The target is a BadM/Rrf2 family transcriptional regulator from Thermanaerovibrio acidaminovorans.

Target sequence: MGNVIRFSEATSIALHACLLLSAPGAGRMTSGELASRIGASEAHLSKVVQHLTRAGILRSKSGPGGGVELAADPSRLKLLDVYEAMEGKSSKGGCPLGKGLCPFGGRCLFGGLMGRVEDQVLDFLARTTLGDFWKGERQFVD

Starting minibinder: SSALDEFISILRDILEALEALDLRDPEGREDFRTLHGMFKFIGPVAANAAVRANPGDREKVREVRRLLRRLRRRFRELMREVEEIEANQ

Structure prediction before any mutation:
């Protein structure tokens, strides 16, 4: 059983949007402002924002001063929560054959380069909150 | 610091995985897209950590920046290759 995570462009947009919204003093941002900062189309960002809002990660406010904001305290919202809202829970099944080289190729946790990278990235997402990111930094830059 | 060490490890492993891909294989191209998505997020995160690093971490900052430059170039090159392969299918 091989379990391969997905890391779509929509997920990258979602993570960047949440990081931008968690910056000190960021508050609420319009979808156009977020899309511009991320380098994504406004249509694509709007779909991502809808998805994160249904997941309870973001909320939108209409009217003057409206826009998008985090629905939760950034110090309690893990990057993994954002990832899982976009991709679903990661299913990292163990290999029933145990340790060593996996006969299923490079997508296995036990020897595959992809599996090792996936483990490291998911572990980072699981241990890192949005708040951890901005200590002393006002802006997320590419 | 331990944060920079973690990013160096992740970036090195992304590069190693990227260089091992067989882009003629559809599964290799799917793996490329996964690595690219991860890098599009991890790269800016690592760059930000390097900007915020303590003065004593100069060598680690240089390594993070070196890996980022190399990865950005390789992703651009390999993206063009993937696009060419898929345009011919």
């Amino acid at each position: 059983m091989g379990n391969v995570i997905r890391f779509s462009e929509a997920t990258s947009i979602a993570l960047h949007a949440c990081l931008l919204l968690s910056a000190p003093g960021a508050g609420r941002m319009t979808s156009g402002e977020l899309a511009s900062r991320i380098g994504a189309s406004e249509a694509h960002l709007s779909k991502v924002v809808q998805h994160l809002t249904r997941a309870g990660i973001l909320r939108s406010k209409s009217g003057p001063g409206g826009g998008v904001e985090l629905a939760a305290d950034p110090s309690r919202l893990k990057l993994l929560d954002v990832y899982e809202a976009m991709e679903g829970k990661s299913s990292k099944g163990g290999c029933p054959l145990g340790k060593g080289l996996c006969p299923f190729g490079g997508r296995c946790l036990f020897g595959g380069l992809m599996g090792r990278v996936e483990d490291q990235v998911l572990d980072f997402l699981a241990r890192t909150t949005l708040g951890d990111f901005w200590k002393g930094e006002r802006q997320f830059v590419d | 610091s331990s944060a920079l060490d973690e990013f160096i490890s992740i970036l090195r492993d992304i590069l190693e995985a990227l260089e091992a891909l067989d882009l003629r294989d559809p599964e290799g191209r799917e793996d490329f897209r996964t690595l690219h998505g991860m890098f599009k997020f991890i790269g800016p995160v690592a760059a930000n950590a390097a900007v915020r690093a303590n003065p004593g971490d100069r060598e680690k900052v240089r390594e993070v920046r070196r890996l980022l430059r190399r990865l950005r170039r390789r992703f651009r090159e390999l993206m063009r290759e993937v696009e060419e392969i898929e345009a011919n299918q």

Nothing here is measured: every structure and every effect on binding is a model's prediction.

## Candidate 1: E27Y+G37M+F41D

In the starting binder, our first baseline, Glu27 has no steady partner and Gly37 grazes target Phe7 and Ser12. Binder Phe41 sits among target Phe7, Leu15, His16, Leu19, Leu79 and Leu125. When you put E27Y+G37M+F41D into the binder, predicted affinity falls sharply.

The model finds no reliable pose. Burying a charged aspartate in a hydrophobic pocket is a likely cause, although methionine may also crowd the space that glycine leaves.

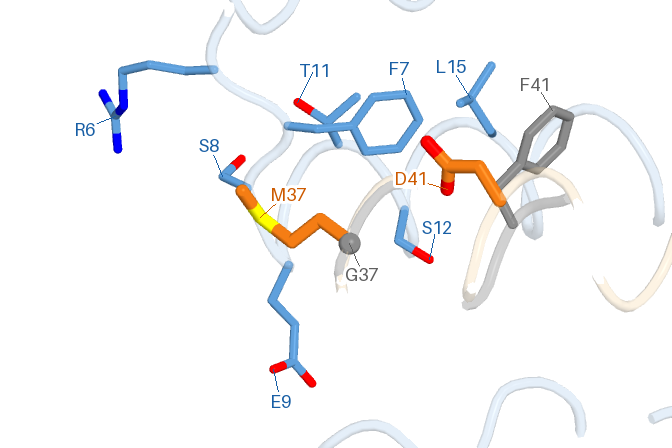
F41D and G37M laid onto the earlier pose near target Phe7, Ser12 and Leu15, with old side chains gray, new ones orange and target residues blue. These views use one predicted model apiece and draw its polar contacts as dashes; the text counts only contacts that most of the models share.

## Candidate 2: E16A+D31N+N48E

Binder Glu16 rests on target Leu113 and forms a salt bridge with Arg116. Binder Asp31 lies against target Met114, while Asn48 brushes target Phe133 and Glu137. Computed for E16A+D31N+N48E: much weaker binding.

The pose shifts. Binder Asn31 adds target Phe110 and Glu48 pairs with target Arg138, but Ala16 cannot keep the Arg116 bridge, and Phe41 loses target Leu19. A new salt bridge apparently need not repay the contacts given up.

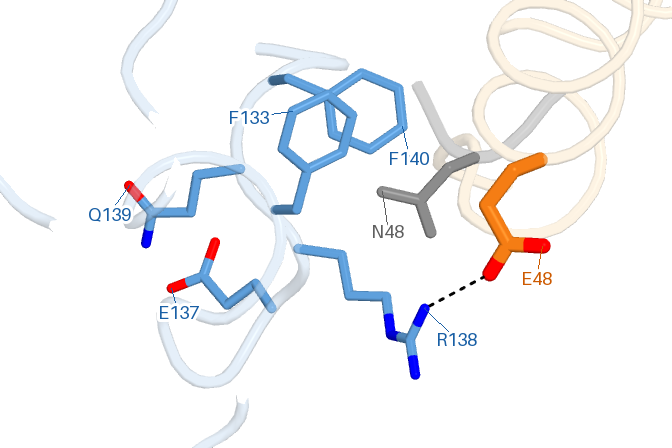
N48E beside target Phe133, Glu137 and Arg138.

## Candidate 3: I14T+E27I+M38Y

Binder Ile14 only skims target Val117, and Glu27 lacks a partner. Binder Met38 nestles against target Ile5, Phe7, Glu118 and Val121. Should I14T+E27I+M38Y be made, recognition is predicted to deteriorate greatly.

Binder Tyr38 meets target Met114, Val117 and Glu118, and the pose moves, pulling binder Glu6 off target Arg127 and binder Phe7 off target Phe124. A rigid ring may fit poorly where flexible methionine lay.

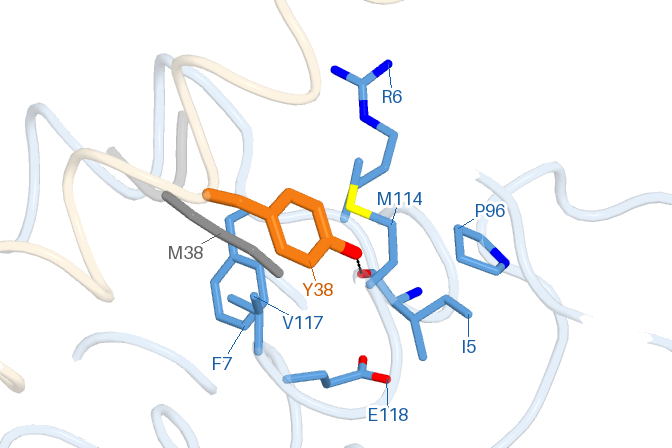
M38Y among target Ile5, Phe7, Met114, Val117 and Glu118.

## Candidate 4: F7I+E16Y+R33F

Binder Phe7 leans on target Phe124, Glu16 engages target Leu113 and Arg116, and Arg33 just reaches the target's Phe7. Introduced into this binder, F7I+E16Y+R33F is a major predicted setback for binding.

In a shifted pose, binder Ile7 keeps target Phe124, Phe33 finds no partner, and Tyr16 merely grazes target Leu113. Losing the charge pair with target Arg116 plausibly contributes again.

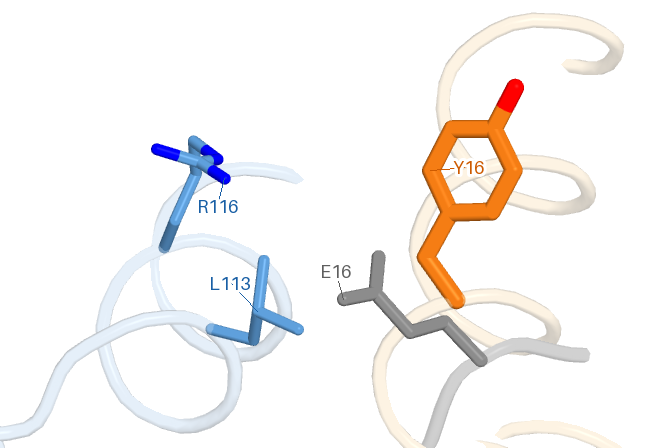
E16Y next to target Leu113 and Arg116.

## Candidate 5: F7W+D13W+P44N

Binder Phe7 contacts target Phe124, Asp13 bridges to target Arg116 and hydrogen-bonds to Gln120, and Pro44 lightly touches target His16. Introduced into the baseline, F7W+D13W+P44N produces a large loss in predicted binding.

No trustworthy pose emerges. The tryptophans may be too bulky for this face of the binder's first helix, and Trp13 gives up a charge that complements the target.

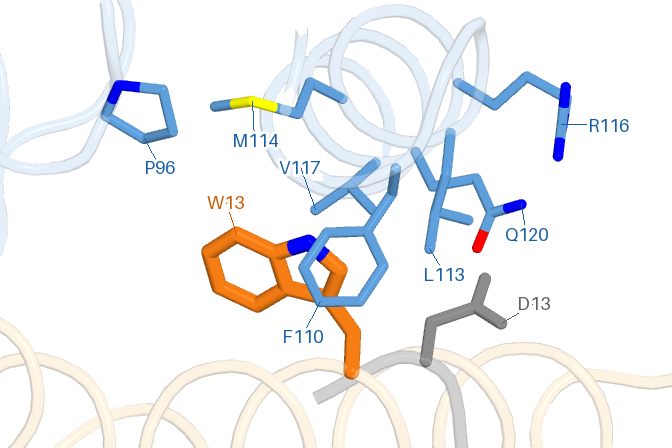
D13W near target Leu113, Arg116, Val117 and Gln120.

## Candidate 6: D13S+K40M+P44W

Binder Asp13 holds target Arg116 and Gln120. Binder Lys40 makes a salt bridge with target Glu9 and a backbone hydrogen bond to His16, which binder Pro44 hardly reaches. Annotation for D13S+K40M+P44W: strongly affinity-enhancing, as modelled.

Binder Ser13 hydrogen-bonds to target Arg116 and Gln120, Met40 lies along target Glu9 and Ser12, and Trp44 spreads over target His16, Leu19, Leu20 and Phe133. Covering that largely hydrophobic patch is an appealing explanation, and removing a proline may steady the second helix, but no substitution is tested alone. All three carry forward as the new baseline.

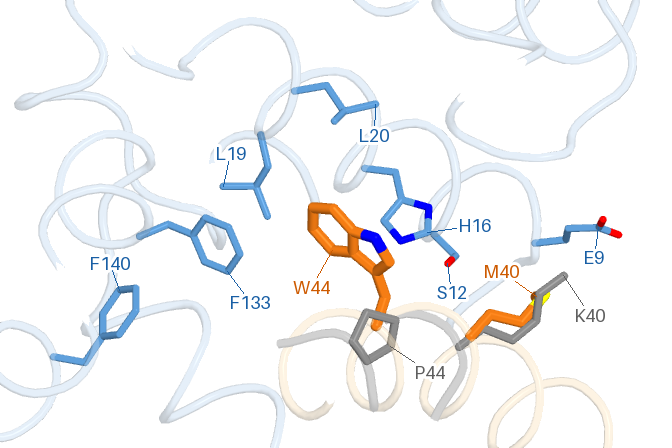
P44W and K40M with target Glu9, Ser12, His16, Leu19, Leu20 and Phe133.

## Candidate 7: E16D+L35V

Binder Glu16 still contacts target Leu113 and Arg116, and Leu35 covers target Met114 and Val117. When you put E16D+L35V into the binder, predicted affinity drops steeply.

Binder Asp16 keeps the salt bridge but loses target Leu113, while Val35 loses target Val117. Each is a carbon shorter than its predecessor, which suggests that reach matters even when chemistry is conserved.

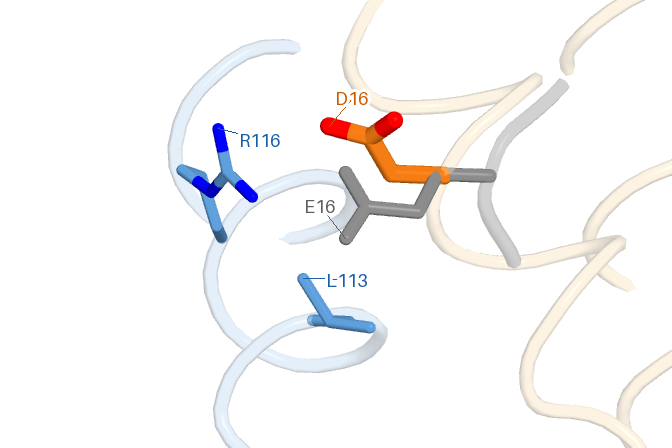
E16D beside target Leu113 and Arg116.

## Candidate 8: V45H+R52P

Binder Val45 sits against target Phe124 and Phe133, and Arg52 hydrogen-bonds to the backbone of that same Phe133. Computed for V45H+R52P: weaker binding.

Binder His45 retains both aromatic neighbours, but Pro52 has no steady contact. Proline cannot donate the hydrogen bond and tends to distort helices; polar histidine may also suit the rings less well than valine.

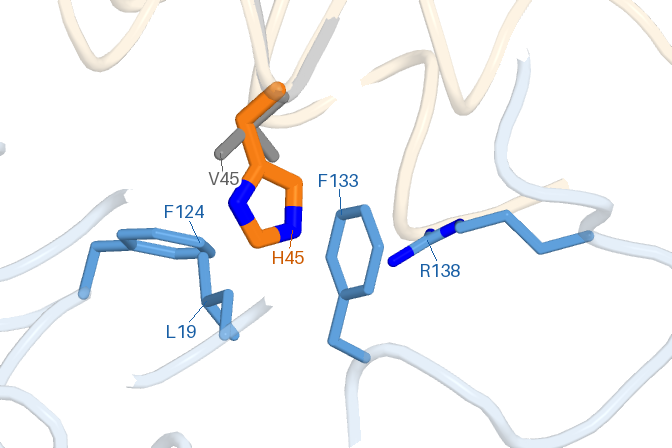
V45H near target Leu19, Phe124 and Phe133.

## Candidate 9: T34N+A49I

Binder Thr34 rests on target Met114, while Ala49 has no lasting contact. Should T34N+A49I be made, recognition is predicted to improve.

Binder Asn34 lies along target Val4, Ile5 and Arg6 and hydrogen-bonds to the Phe7 backbone. Binder Asp31 now bonds to the backbone of target Asn3, and Ala17 and Leu21 take up target Met114. Polar side chains suit the exposed backbone of the target's N-terminal loop, which may explain the gain. Binder Ile49 stays clear of the target, though an indirect effect is possible. Both substitutions join the baseline.

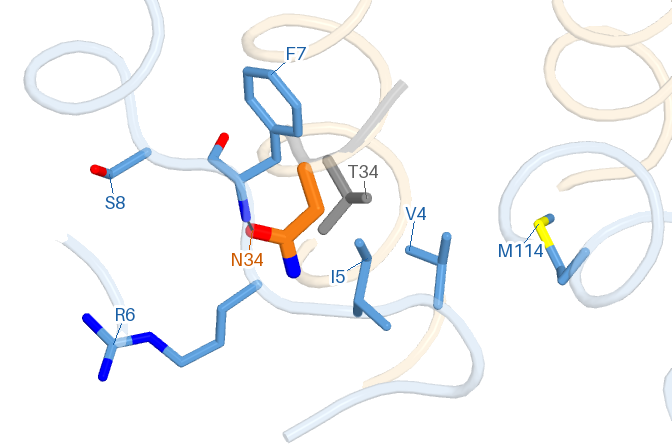
T34N with target Val4, Ile5, Arg6, Phe7 and Met114.

## Candidate 10: S13E+V45E

Binder Ser13 now hydrogen-bonds only to target Gln120, and Val45 touches target Phe124 and Phe133. Introduced into this binder, S13E+V45E is a severe setback for predicted binding.

Binder Glu13 trades its hydrogen bond for a salt bridge with target Arg116, and Glu45 loses target Phe124. A charge beside aromatic rings is probably costly, consistent with position 45 preferring a nonpolar residue.

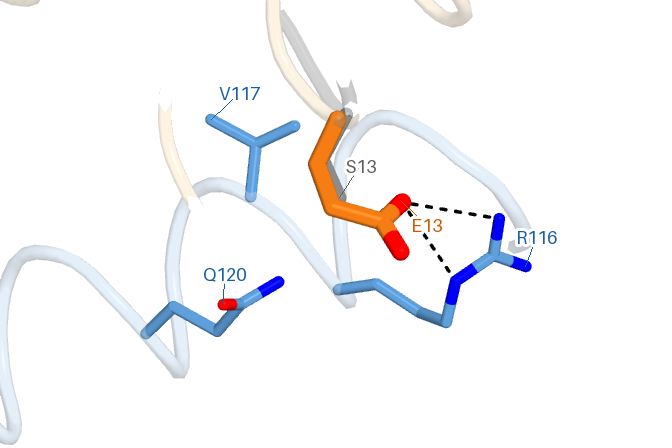
S13E near target Arg116, Val117 and Gln120.

## Candidate 11: F7Y+E30D

Binder Phe7 lies on target Phe124, and Glu30 skims target Gly2. Introduced into the baseline, F7Y+E30D produces a loss in computed binding.

Binder Tyr7 keeps the same partner, and Asp30 brushes target Asn3, so the local contacts do not explain the result. Binder Ala17 and Leu21 leave target Met114, but this also happens with unrelated substitutions and says little about these two.

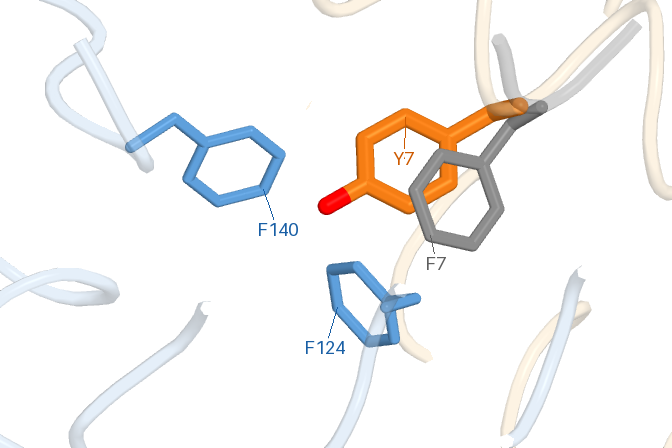
F7Y beside target Phe124 and Phe140.

## Candidate 12: E6F+S13D+M38F

Binder Glu6 pairs with target Arg127, despite the like charge of nearby Asp123. Binder Ser13 bonds to target Gln120, and Met38 contacts target Val4, Ile5, Phe7 and Val117. Annotation for E6F+S13D+M38F: strongly affinity-reducing in the model.

Binder Phe6 exchanges its salt bridge for contact with target Phe124, while Asp13 regains its bridge to target Arg116. Binder Phe38 touches target Phe7 and Val121 but lets go of Val4, Ile5 and Val117. Either aromatic substitution could be responsible.

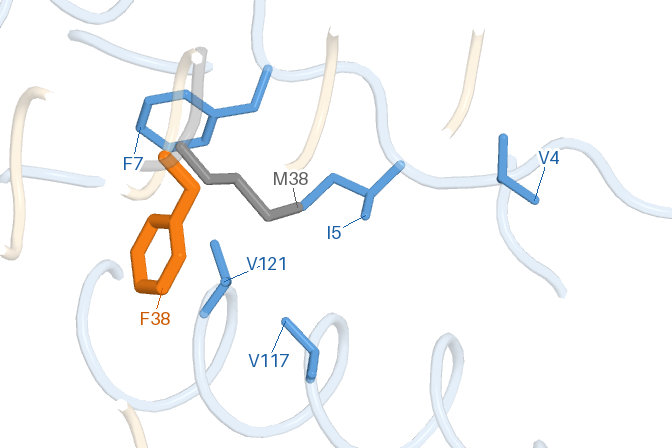
M38F among target Val4, Ile5, Phe7, Val117 and Val121.

## Candidate 13: E27R+M38Y+I42V

Binder Glu27 grazes the target's N-terminus, Met38 lies between the target's N-terminal loop and Val117, and Ile42 meets target Val121 and Phe124. When you put E27R+M38Y+I42V into the binder, expected affinity falls a long way.

Binder Tyr38 is well surrounded and even hydrogen-bonds to the backbone of target Ile5, but Arg27 and Val42 have no steady partners. Valine may leave a gap, and a ring at position 38 again accompanies a loss.

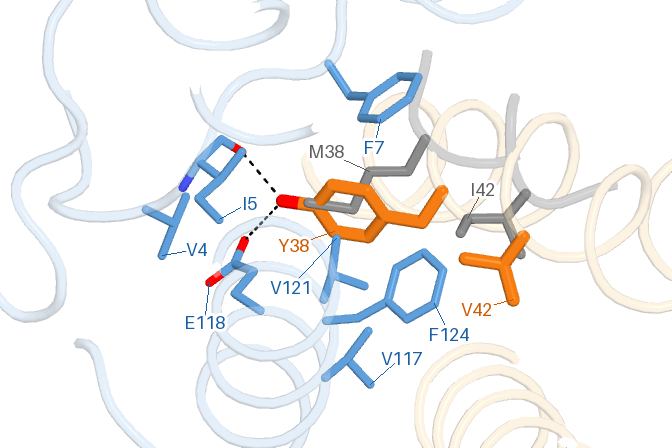
M38Y and I42V with target Ile5, Phe7, Val117, Val121 and Phe124.

## Candidate 14: I14Y+R52Q

Binder Ile14 scarcely reaches target Val117, and Arg52 bonds to the backbone of target Phe133. Computed for I14Y+R52Q: weaker binding.

Binder Tyr14 settles on target Val117, and Gln52 turns to target Arg138 and the Gln139 backbone. Meanwhile, binder Met38 loses target Val4 and Ile5. The added bulk may displace neighbours, or the Phe133 bond, also lost with proline, may be worth more than its replacement.

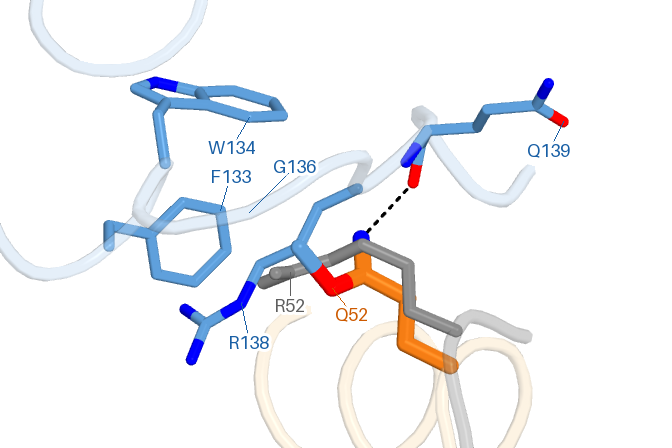
R52Q near target Phe133, Arg138 and Gln139.

## Candidate 15: E27Q+F41I+W44M

Binder Glu27 brushes the target's N-terminus, and Phe41 fills the pocket around target Phe7, Leu15, Leu19 and Leu79. Binder Trp44 covers target Leu19, Leu20 and Phe133 and hydrogen-bonds to His16. Should E27Q+F41I+W44M be made, modelled recognition deteriorates sharply.

Binder Ile41 reaches only target Phe7 and Leu15, Met44 only target His16, and Gln27 nothing steadily. Hydrophobicity alone seems insufficient without the breadth of the rings.

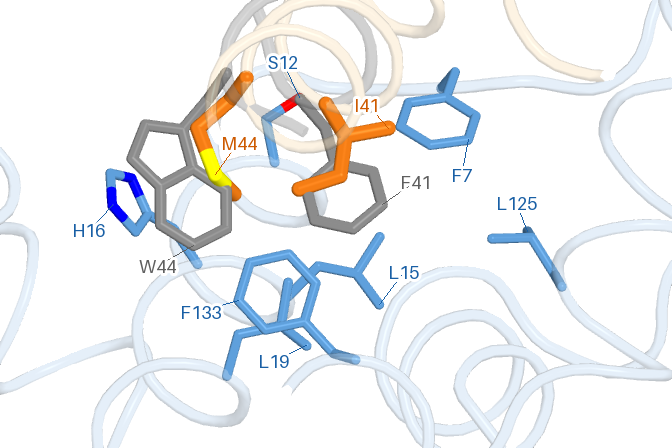
F41I and W44M with target Phe7, Leu15, His16, Leu19 and Phe133.

## Candidate 16: M38S+F41Y

Binder Met38 and Phe41 both touch target Phe7, the first extending to target Val4, Ile5 and Val117, the second into the leucine-lined pocket. Introduced into this binder, M38S+F41Y is a large predicted setback.

The model cannot place the binder with confidence. Serine probably leaves hydrophobic surface uncovered, while tyrosine would push a hydroxyl among the leucines.

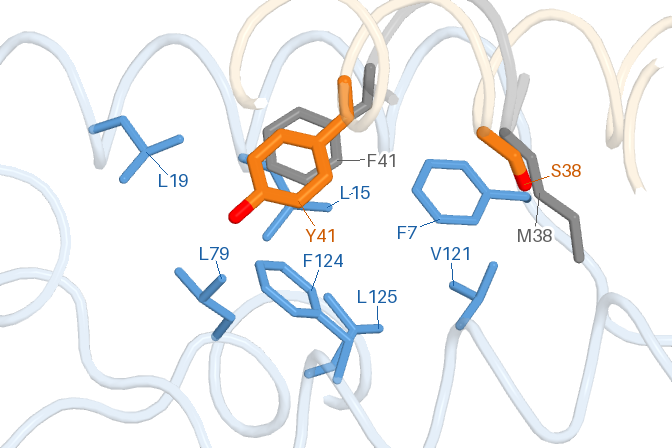
F41Y and M38S near target Phe7, Leu15, Leu19, Leu79 and Leu125.

## Candidate 17: E27S+N48D

Binder Glu27 skims target Met1, Gly2 and Asn3, and Asn48 rests on target Phe133. Introduced into the baseline, E27S+N48D produces essentially no net change in predicted binding.

Binder Ser27 still grazes the target's N-terminus, and Asp48 touches target Phe133 more lightly. These peripheral contacts appear to matter little, and the baseline stands.

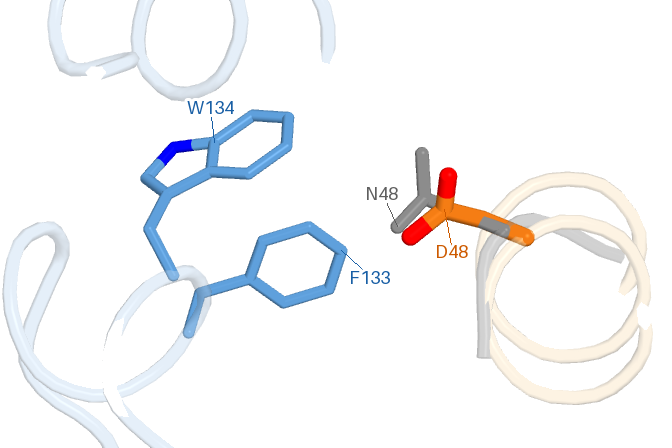
N48D beside target Phe133 and Trp134.

## The resulting binder

The best design overall is candidate 9, carrying D13S+T34N+K40M+P44W+A49I. It has a confidently modelled interface and is predicted to bind far better than the starting binder.

Final sequence: SSALDEFISILRSILEALEALDLRDPEGREDFRNLHGMFMFIGWVAANIAVRANPGDREKVREVRRLLRRLRRRFRELMREVEEIEANQ

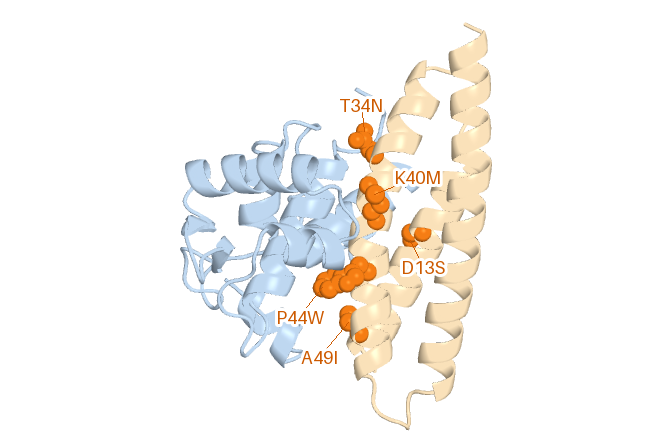
The whole final complex, with the target pale blue, the binder pale orange and side chains that differ from the start as orange spheres.

## What this target wants

The predictions favor a hydrophobic core on the binder's second helix, although substitutions always come in groups, so individual preferences remain inferences. Binder Phe41 fills the pocket of target Phe7, Leu15, Leu19 and Leu79, and Trp44 covers target His16, Leu19, Leu20 and Phe133. Flexible Met38 and aliphatic Leu35, Ile42 and Val45 complete the binder's core, with Phe7 from its first helix on target Phe124.

Around this core, they favor polar side chains with suitable reach: binder Glu6 and Glu16 for target Arg127 and Arg116, Ser13 for target Gln120, Asp31 and Asn34 for the backbone of the target's N-terminal loop, and Arg52 for the backbone of target Phe133.

They disfavor charged or polar residues at binder positions 41 and 45, rings or serine at 38, and shorter side chains at 16, 35, 41, 42 and 44. An extra salt bridge is unlikely to compensate for disturbed packing.